# Editing a minibinder against 4a-hydroxytetrahydrobiopterin dehydratase

The target is 4a-hydroxytetrahydrobiopterin dehydratase from an unclassified Streptomyces.

Target sequence: MPSEPLSQKEIEDRLRELPGWSFEDDRIHRTYRLGSHRAAGAFVAHVCVVQDELNHHSDLTLGYDTVRLAVNSHDAGGRVTEKDFALAERVQALAPAHGAH

Starting binder sequence: RRLTPEERERLRRELERLRELFEKFKRLIEELGDPELLEEAQVLAEVFEYILDTFAEKIRSGRGFDYENSFDSLRASLTQWIDRMEESIRRSQ

Predicted starting complex, target first:
Amino acid sequence: MPSEPLSQKEIEDRLRELPGWSFEDDRIHRTYRLGSHRAAGAFVAHVCVVQDELNHHSDLTLGYDTVRLAVNSHDAGGRVTEKDFALAERVQALAPAHGAH
Amino acid sequence: RRLTPEERERLRRELERLRELFEKFKRLIEELGDPELLEEAQVLAEVFEYILDTFAEKIRSGRGFDYENSFDSLRASLTQWIDRMEESIRRSQ
Repeated sequence: MPSEPLSQKEIEDRLRELPGWSFEDDRIHRTYRLGSHRAAGAFVAHVCVVQDELNHHSDLTLGYDTVRLAVNSHDAGGRVTEKDFALAERVQALAPAHGAH
Repeated sequence: RRLTPEERERLRRELERLRELFEKFKRLIEELGDPELLEEAQVLAEVFEYILDTFAEKIRSGRGFDYENSFDSLRASLTQWIDRMEESIRRSQ
């Protein structure tokens, strides 16, 4: 199913429901902070499984106790689509189990 | 900010229910035939066990923490995966 790029206004509207997520450079992104390096690693492992389940993958950066996700949709010309928000919503839902904030 | 003894006991009971759900998750792994799903589930088993151990430690320490949101988040992840695994097992029969 083709993904339709979202307008700037649509992106802004959706971000109101995703505290901590921002739009920049045609990507939505967030950095999560974890309580330890081990916790950041566990969070990354969980996110990777979700991304494979959705068949939609972000640019993930693991720091010492942080994880940054940045994502858009290559099949929509590198623009943000509903698939990017679906991923962000799934990550936001699983984050509290990890103590990610 | 510290948990009362009553809050700690309630949280221990809720954690035990999460552990029971995790035991079901682990039992389903033994029935999976799909190798890709099996690999994913095995990764998550380690992740979920780590999270549960972390919850136990926080309760033992007596510190205040957003237990409700964290427990709900783990429960949702476990339930979603249990449903996915059960469907995979049904399709293989």

All structures and outcomes here are computed predictions, and none has been confirmed by experiment.

## Trial 1: Proline in place of Ile51

Does proline in place of Ile51 leave the binder's predicted affinity intact? No, it drops far below that of the parent, meaning the best design so far.

In the parent, Ile51 on the binder's helix 2 rests against the target's Ala97 and His98. With proline, the binder cannot be placed reliably on the target. Proline lacks the backbone NH needed for helical hydrogen bonding, so it probably distorts the helix.

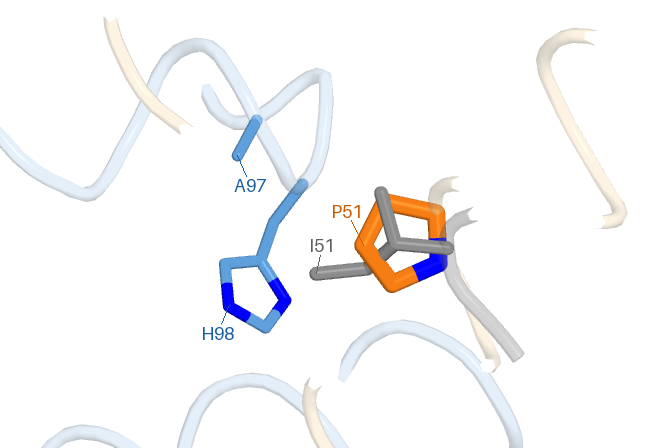
Proline in place of Ile51, overlaid on the parent's pose, with the old side chain gray, the new one orange, and target residues Ala97 and His98 blue. Only one of the repeated predictions is pictured each time, with dashes for its possible hydrogen bonds; the text follows the consensus of the predictions, so the two can differ.

## Trial 2: Tryptophan in place of Leu44, glutamine in place of Ser77

Is tryptophan in place of Leu44, with glutamine in place of Ser77, deleterious to predicted binding? Yes, severely.

The binder's Leu44, on helix 2, lies against the target's His46 and Val49, while Ser77, on binder helix 3, only grazes the target's His46 and Leu94. The variant has no dependable binding arrangement. The bulky indole may not fit where leucine does, but neither edit can be blamed alone.

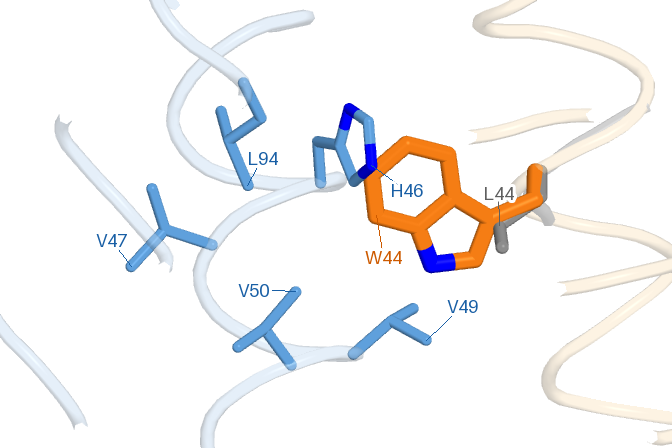
Tryptophan in place of Leu44, overlaid on the parent's pose near target residues His46, Val49, Val50 and Leu94.

## Trial 3: Alanine in place of Ser70

Would you keep or drop the variant with alanine in place of Ser70? Keep it; predicted binding improves, and it becomes the parent.

Ser70, on binder helix 3, hydrogen-bonds to the backbone of the target's Pro96. Alanine gives up that bond and lightly touches the target's Pro96 and Ala97, while the binder's loop residue Phe65 gains contact with the target's Gly99. Alanine's preference for helices and the added loop packing may outweigh the lost bond.

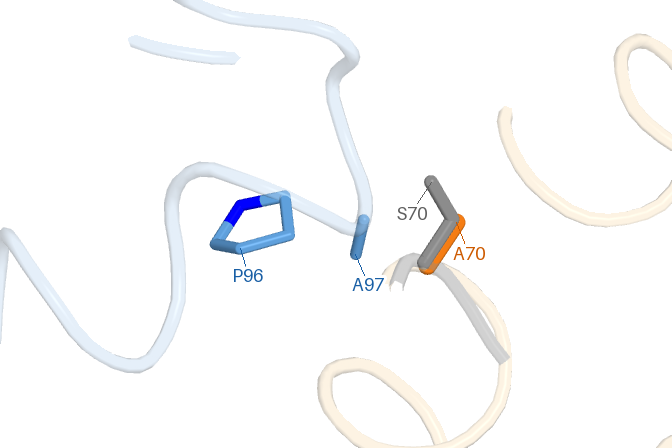
Alanine in place of Ser70, beside target residues Pro96 and Ala97.

## Trial 4: Serine in place of Arg84

Does serine in place of Arg84 leave the modelled affinity intact? No, it drops, so arginine stays.

Arg84, on binder helix 3, lies against the target's Glu53 and forms a salt bridge with it. Short, uncharged serine makes no lasting contact, and the binder sits differently. The charge pair probably helps anchor this end of the helix.

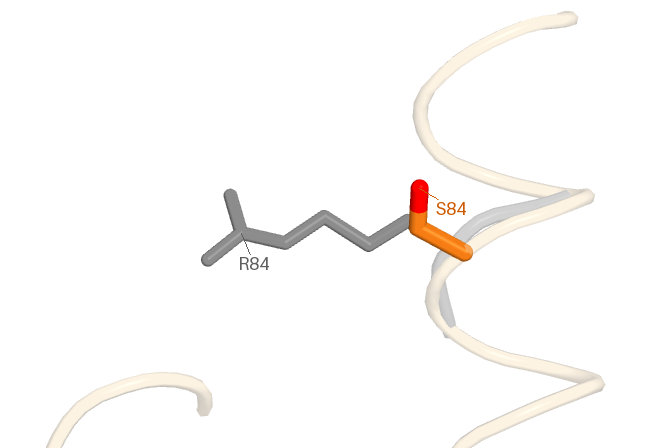
Serine in place of Arg84, with the parent overlaid on the new pose and no target residue near enough to draw.

## Trial 5: Tyrosine in place of Ile51

Is tyrosine in place of Ile51 deleterious to binding of the target? Yes, it is predicted to be highly deleterious.

The parent's isoleucine fits against the target's Ala97 and His98, whereas the tyrosine variant yields no trustworthy placement. Tyrosine is compatible with a helix, so the likelier trouble is a large, polar-tipped ring in a space suited to a compact hydrophobic group.

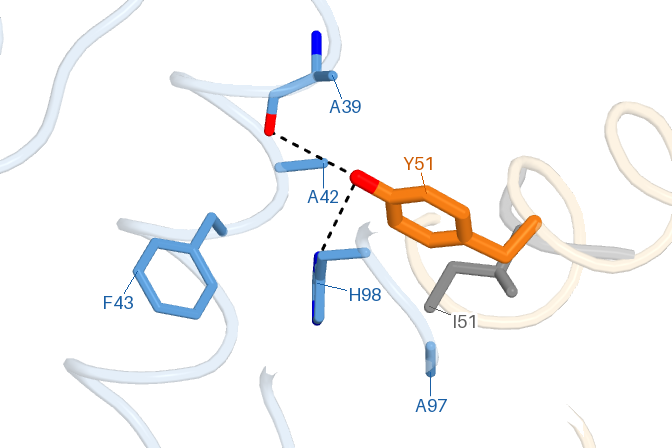
Tyrosine in place of Ile51, among target residues Ala39, Ala42, Phe43, Ala97 and His98.

## Trial 6: Glutamate in place of Leu74

Would you keep or drop the variant with glutamate in place of Leu74? Drop it; computed binding suffers greatly.

Leu74, on binder helix 3, only brushes the target's Ala97, yet with glutamate the whole binder's position becomes uncertain. So light a contact hardly explains the loss. The new charge may land somewhere sheltered from water, where it is costly without a partner.

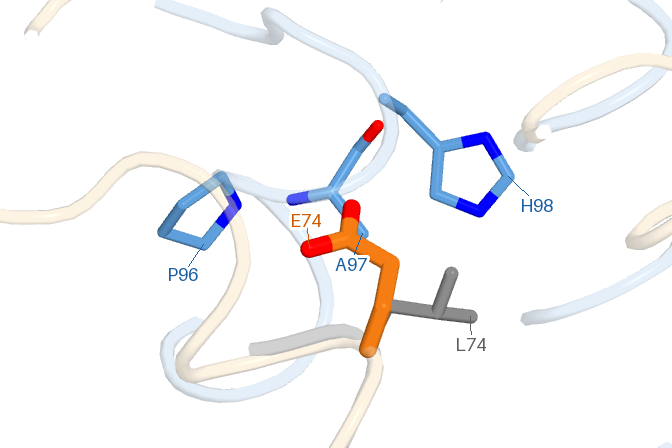
Glutamate in place of Leu74, overlaid on the parent's pose by target residues Pro96, Ala97 and His98.

## Trial 7: Tyrosine in place of Phe48

Does tyrosine in place of Phe48 leave the predicted affinity intact? Yes, it is about the same, and the parent is retained.

Either ring, on binder helix 2, makes only glancing contact with the target's His46, so the added hydroxyl seems to be tolerated. The binder's Ser77 gains a hydrogen bond to that histidine, without a clear overall benefit.

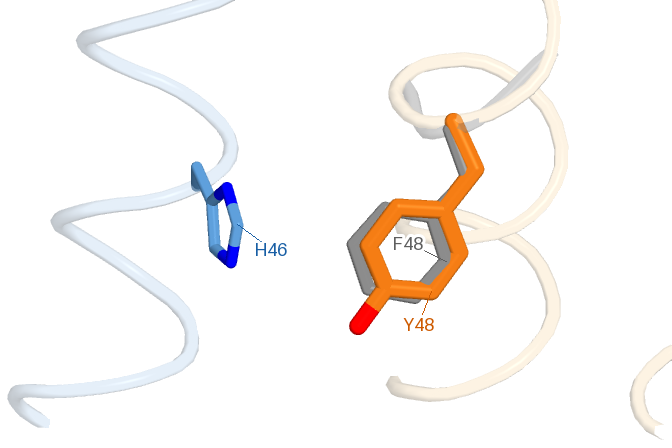
Tyrosine in place of Phe48, next to the target's His46.

## Trial 8: Glutamate in place of Ser77

Is glutamate in place of Ser77 deleterious to modelled binding? No; it is advantageous, and the edit is carried forward.

The binder's serine scarcely reaches the target's His46 and Leu94. Glutamate packs against both and hydrogen-bonds to the histidine, although the binder's Gln80 loses a hydrogen bond to the target's Glu53. The longer side chain appears to span a gap, offering carbon atoms for packing and a carboxylate for bonding.

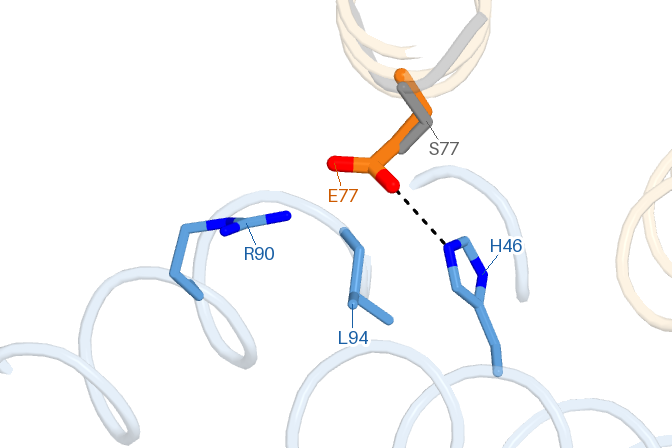
Glutamate in place of Ser77, with target residues His46, Arg90 and Leu94.

## Trial 9: Proline in place of Glu30

Would you keep or drop the variant with proline in place of Glu30? Either way; predicted binding hardly shifts, and the parent stays.

Position 30 is on binder helix 1, and neither residue there has sustained contact with the target. Proline often damages a helix, but any disturbance here apparently spares the binding surface.

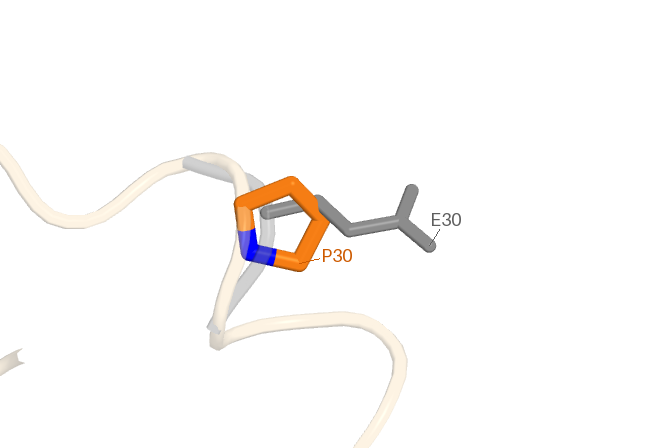
Proline in place of Glu30, with no target residue close enough to show.

## Trial 10: Phenylalanine in place of Ser73, lysine in place of Gln80

Do phenylalanine in place of Ser73 and lysine in place of Gln80 leave the computed affinity intact? No, it falls steeply.

Ser73, on binder helix 3, hydrogen-bonds to the target's backbone at Ala93, Leu94 and Ala97. Phenylalanine trades those bonds for packing against the target's His46, Ala93 and Leu94. Among other shifts, the binder's Glu77 loses its hold on that histidine.

The binder's Gln80 only skims the target's Glu53 and Arg90; lysine forms a salt bridge with the first but brings positive charge near the second. Both the lost backbone bonds and the repulsion could contribute.

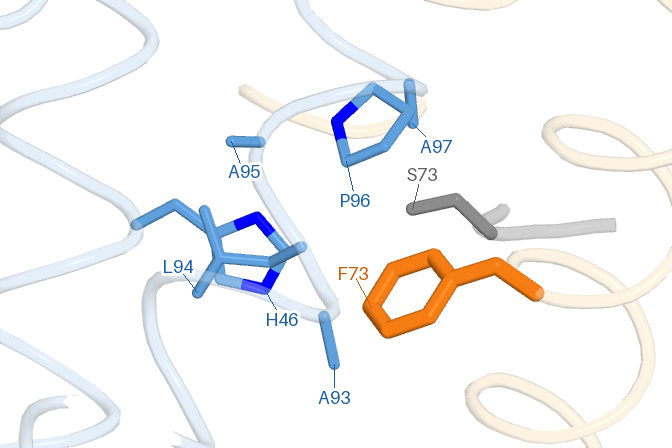
Phenylalanine in place of Ser73, with the target's His46 and Ala93 through Ala97.

## Trial 11: Aspartate in place of Tyr50, glycine in place of Arg84

Is aspartate in place of Tyr50, with glycine in place of Arg84, deleterious to predicted binding? Yes, and neither edit is kept.

Tyr50, on binder helix 2, covers the target's Arg38, Ala39 and Ala42; aspartate replaces that packing with a salt bridge to the arginine. Glycine removes the bridge to the target's Glu53 and may loosen binder helix 3. The binder's Glu77 gains a salt bridge to the target's Arg90, but the new charge pairs seem not to repay the combined losses.

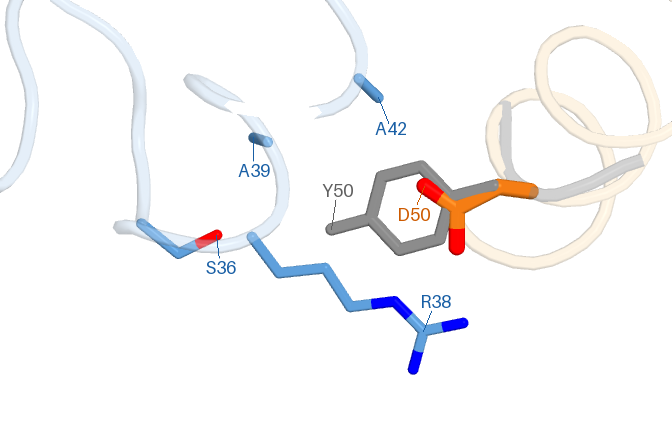
Aspartate in place of Tyr50, near target residues Ser36, Arg38, Ala39 and Ala42.

## Trial 12: Lysine in place of Pro35, histidine in place of Gln80

Would you keep or drop the variant with lysine in place of Pro35 and histidine in place of Gln80? Keep it; modelled binding improves, and both edits enter the parent.

Position 35, on binder helix 2, has no persistent target contact before or after. At binder position 80, glutamine's faint touch on the target's Glu53 and Arg90 becomes packing and hydrogen bonding with both, which suits a ring able to donate and accept such bonds. The binder's Glu77 also gains a salt bridge to that arginine, and its Trp81 meets that glutamate. The contacts suggest histidine as the cause, but removing a helical proline could help too.

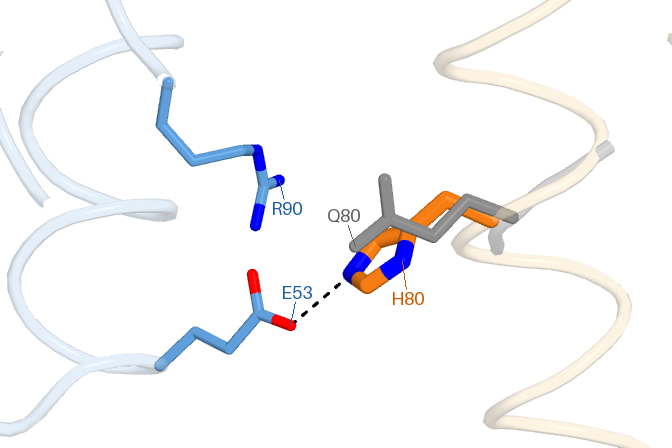
Histidine in place of Gln80, with target residues Glu53 and Arg90.

## Trial 13: Tryptophan in place of Phe48

Does tryptophan in place of Phe48 leave the expected affinity intact? No, it drops.

Tryptophan presses against the target's His46, which phenylalanine only grazes. However, the binder's Val47 loses contact with that histidine, and the binder's His80 loses its packing and hydrogen bond with the target's Arg90. The larger ring seems to win its contact by unsettling others.

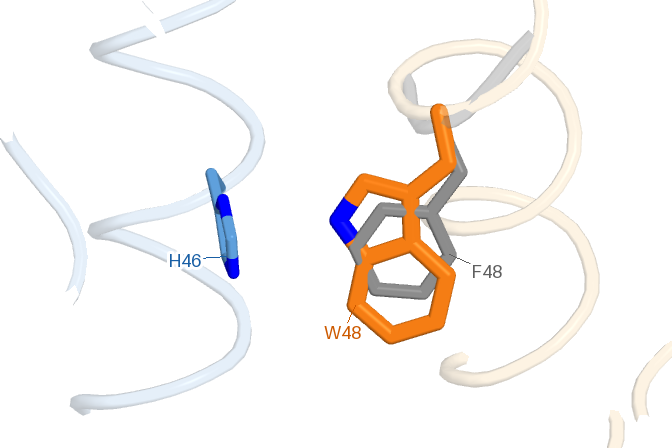
Tryptophan in place of Phe48, beside the target's His46.

## Trial 14: Phenylalanine in place of Tyr50

Is phenylalanine in place of Tyr50 deleterious to computed binding? Yes, strongly so.

The ring still lies on the target's Arg38 and Ala42 but meets its Gly41 instead of Ala39, and the binder's His80 stops packing against the target's Arg90. The tyrosine hydroxyl appears to matter, though these modest contact changes do not explain so large a loss.

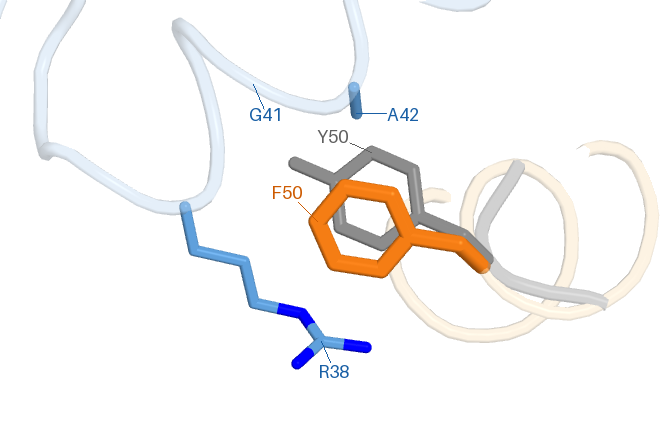
Phenylalanine in place of Tyr50, with the parent overlaid on the new pose near target residues Arg38, Gly41 and Ala42.

## Trial 15: Isoleucine in place of Ser73

Would you keep or drop the variant with isoleucine in place of Ser73? Drop it; predicted binding suffers badly.

Isoleucine touches the target's Leu94, Pro96 and Ala97 but cannot make serine's hydrogen bonds to the backbone. The binder's Ile51 and Phe55 also lose the target's Ala97, and the binder's Asn69 loses the target's Pro96. Consistent with the phenylalanine variant, this site seems to need a small hydroxyl-bearing residue that lets the two proteins sit close.

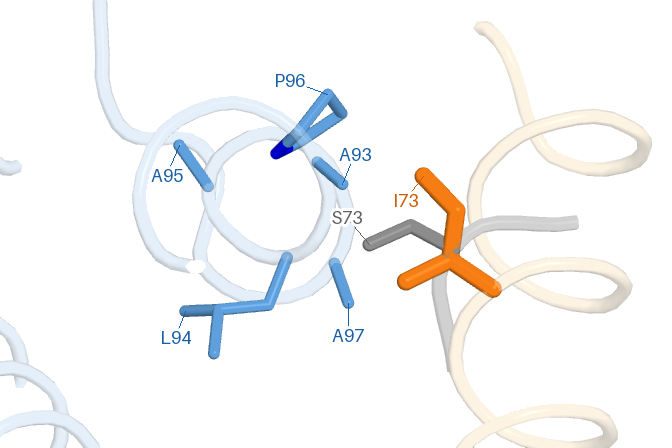
Isoleucine in place of Ser73, alongside target residues Ala93 through Ala97.

## Trial 16: Alanine in place of Leu44, methionine in place of Phe65

Do alanine in place of Leu44 and methionine in place of Phe65 leave the modelled affinity intact? No, it drops sharply.

Alanine loses leucine's contacts with the target's His46 and Val49, and the binder adopts another pose. In the binder's loop, phenylalanine's contact with the target's Gly99 gives way to methionine packing against the target's Pro96, with backbone-to-backbone hydrogen bonds to that proline and the adjacent Ala97. Lost leucine packing is a plausible cause, but neither edit is tested alone.

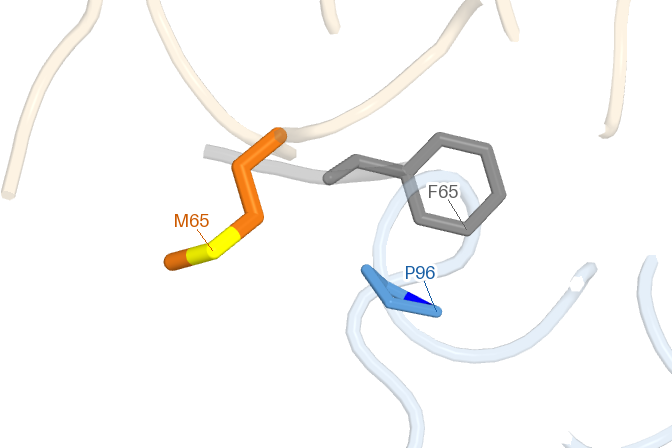
Methionine in place of Phe65, with the parent overlaid on the new pose by the target's Pro96.

## Trial 17: Aspartate in place of Leu74

Is aspartate in place of Leu74 deleterious to binding of the target? Yes, the predicted loss is large.

Like leucine, aspartate only brushes the target's Ala97, but the binder's His80 loses its hydrogen bond and packing with the target's Arg90. Given the similar outcome with glutamate, a negative charge here may disturb the binder's own packing.

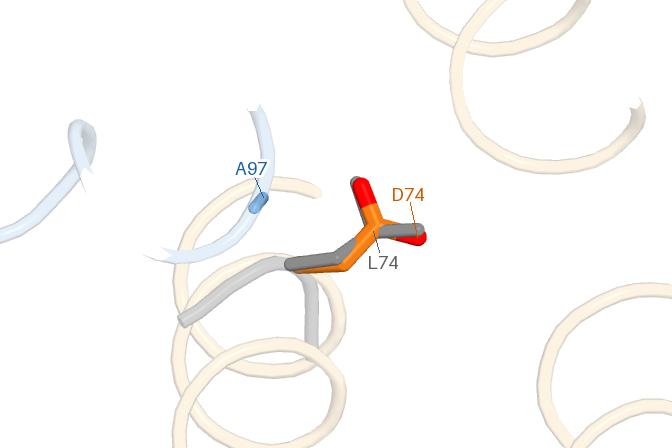
Aspartate in place of Leu74, near the target's Ala97.

## Trial 18: Arginine in place of Ile51

Would you keep or drop the variant with arginine in place of Ile51? Drop it; expected binding is far weaker.

Isoleucine's packing against the target's Ala97 and His98 disappears, and arginine makes only marginal contact elsewhere, at the target's Val49 and Glu53. A long, charged side chain probably cannot occupy the snug site that isoleucine fills.

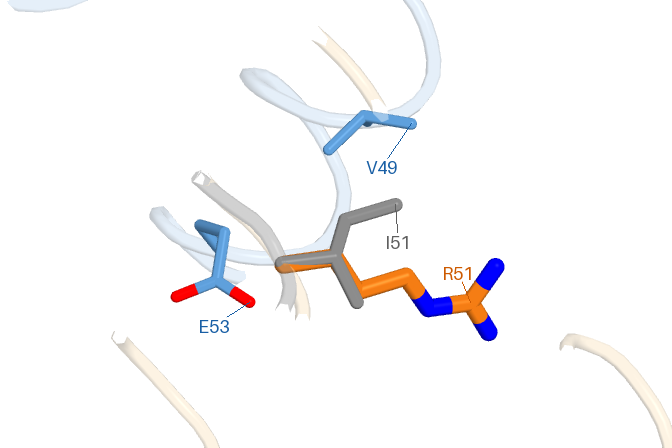
Arginine in place of Ile51, with the parent overlaid on the new pose near target residues Val49 and Glu53.

## Trial 19: Glutamine in place of Glu40, alanine in place of Leu74

Do glutamine in place of Glu40 and alanine in place of Leu74 leave the predicted affinity intact? Yes, it is essentially unchanged, and the parent stands.

On binder helix 2, glutamine keeps glutamate's contact with the target's Val49 while removing a negative charge near the target's Asp52. Alanine, like leucine, lightly touches the target's Ala97, and the binder's Phe48 settles against the target's His46. Position 74 seems to tolerate lost bulk better than added negative charge, although the two edits could offset each other.

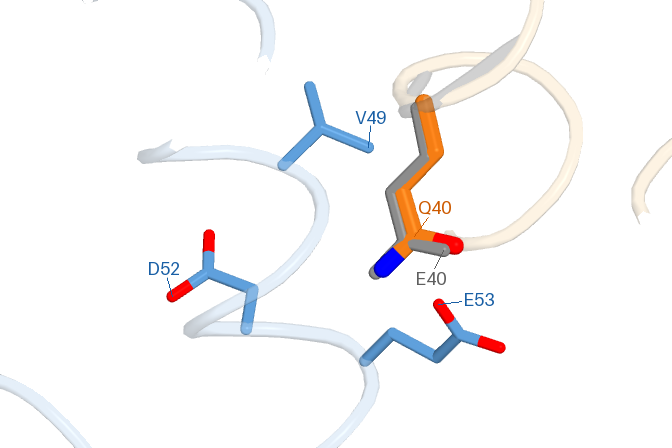
Glutamine in place of Glu40, with target residues Val49, Asp52 and Glu53.

## The edits carried forward

The overall best design comes from trial 12 and is predicted to bind far better than the start, with a confidently modelled interface. It has lysine in place of Pro35, alanine in place of Ser70, glutamate in place of Ser77 and histidine in place of Gln80.

Final binder sequence: RRLTPEERERLRRELERLRELFEKFKRLIEELGDKELLEEAQVLAEVFEYILDTFAEKIRSGRGFDYENAFDSLRAELTHWIDRMEESIRRSQ

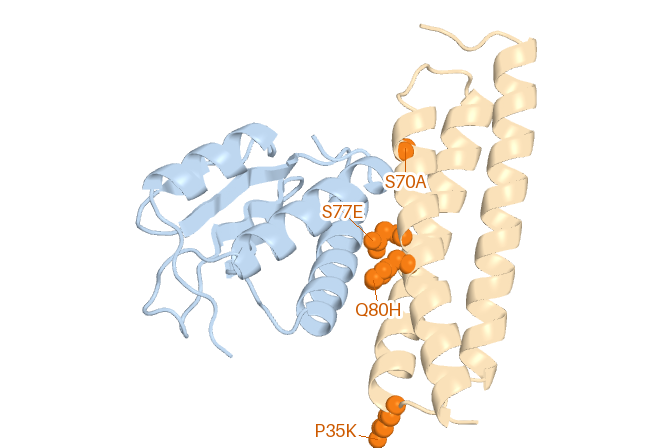
The whole final complex, with the target pale blue, the binder pale orange, and side chains that differ from the start as orange spheres.

## What this target wants from a binder

On binder helix 2, the predictions favor medium-sized hydrophobic side chains: Val43, Leu44 and Val47 over the target's His46 and Val49, and Ile51 against its Ala97 and His98. They also favor tyrosine, hydroxyl included, at binder position 50, over the target's Arg38, Ala39 and Ala42.

On binder helix 3, they favor alanine at position 70, followed by well-matched polar residues. Small Ser73 bonds to the target's backbone, longer Glu77 reaches the target's His46 and Arg90, His80 links the target's Glu53 and Arg90, and Arg84 pairs with the target's Glu53.

The predictions argue against proline, tyrosine or arginine at binder position 51, bulky hydrophobic residues at 73, negative charge at 74, tryptophan at 48 and loss of the arginine at 84. Replacing the binder's Leu44 also looks risky, though that evidence comes only from paired edits. Overall, they favor new contacts that leave these anchors in place.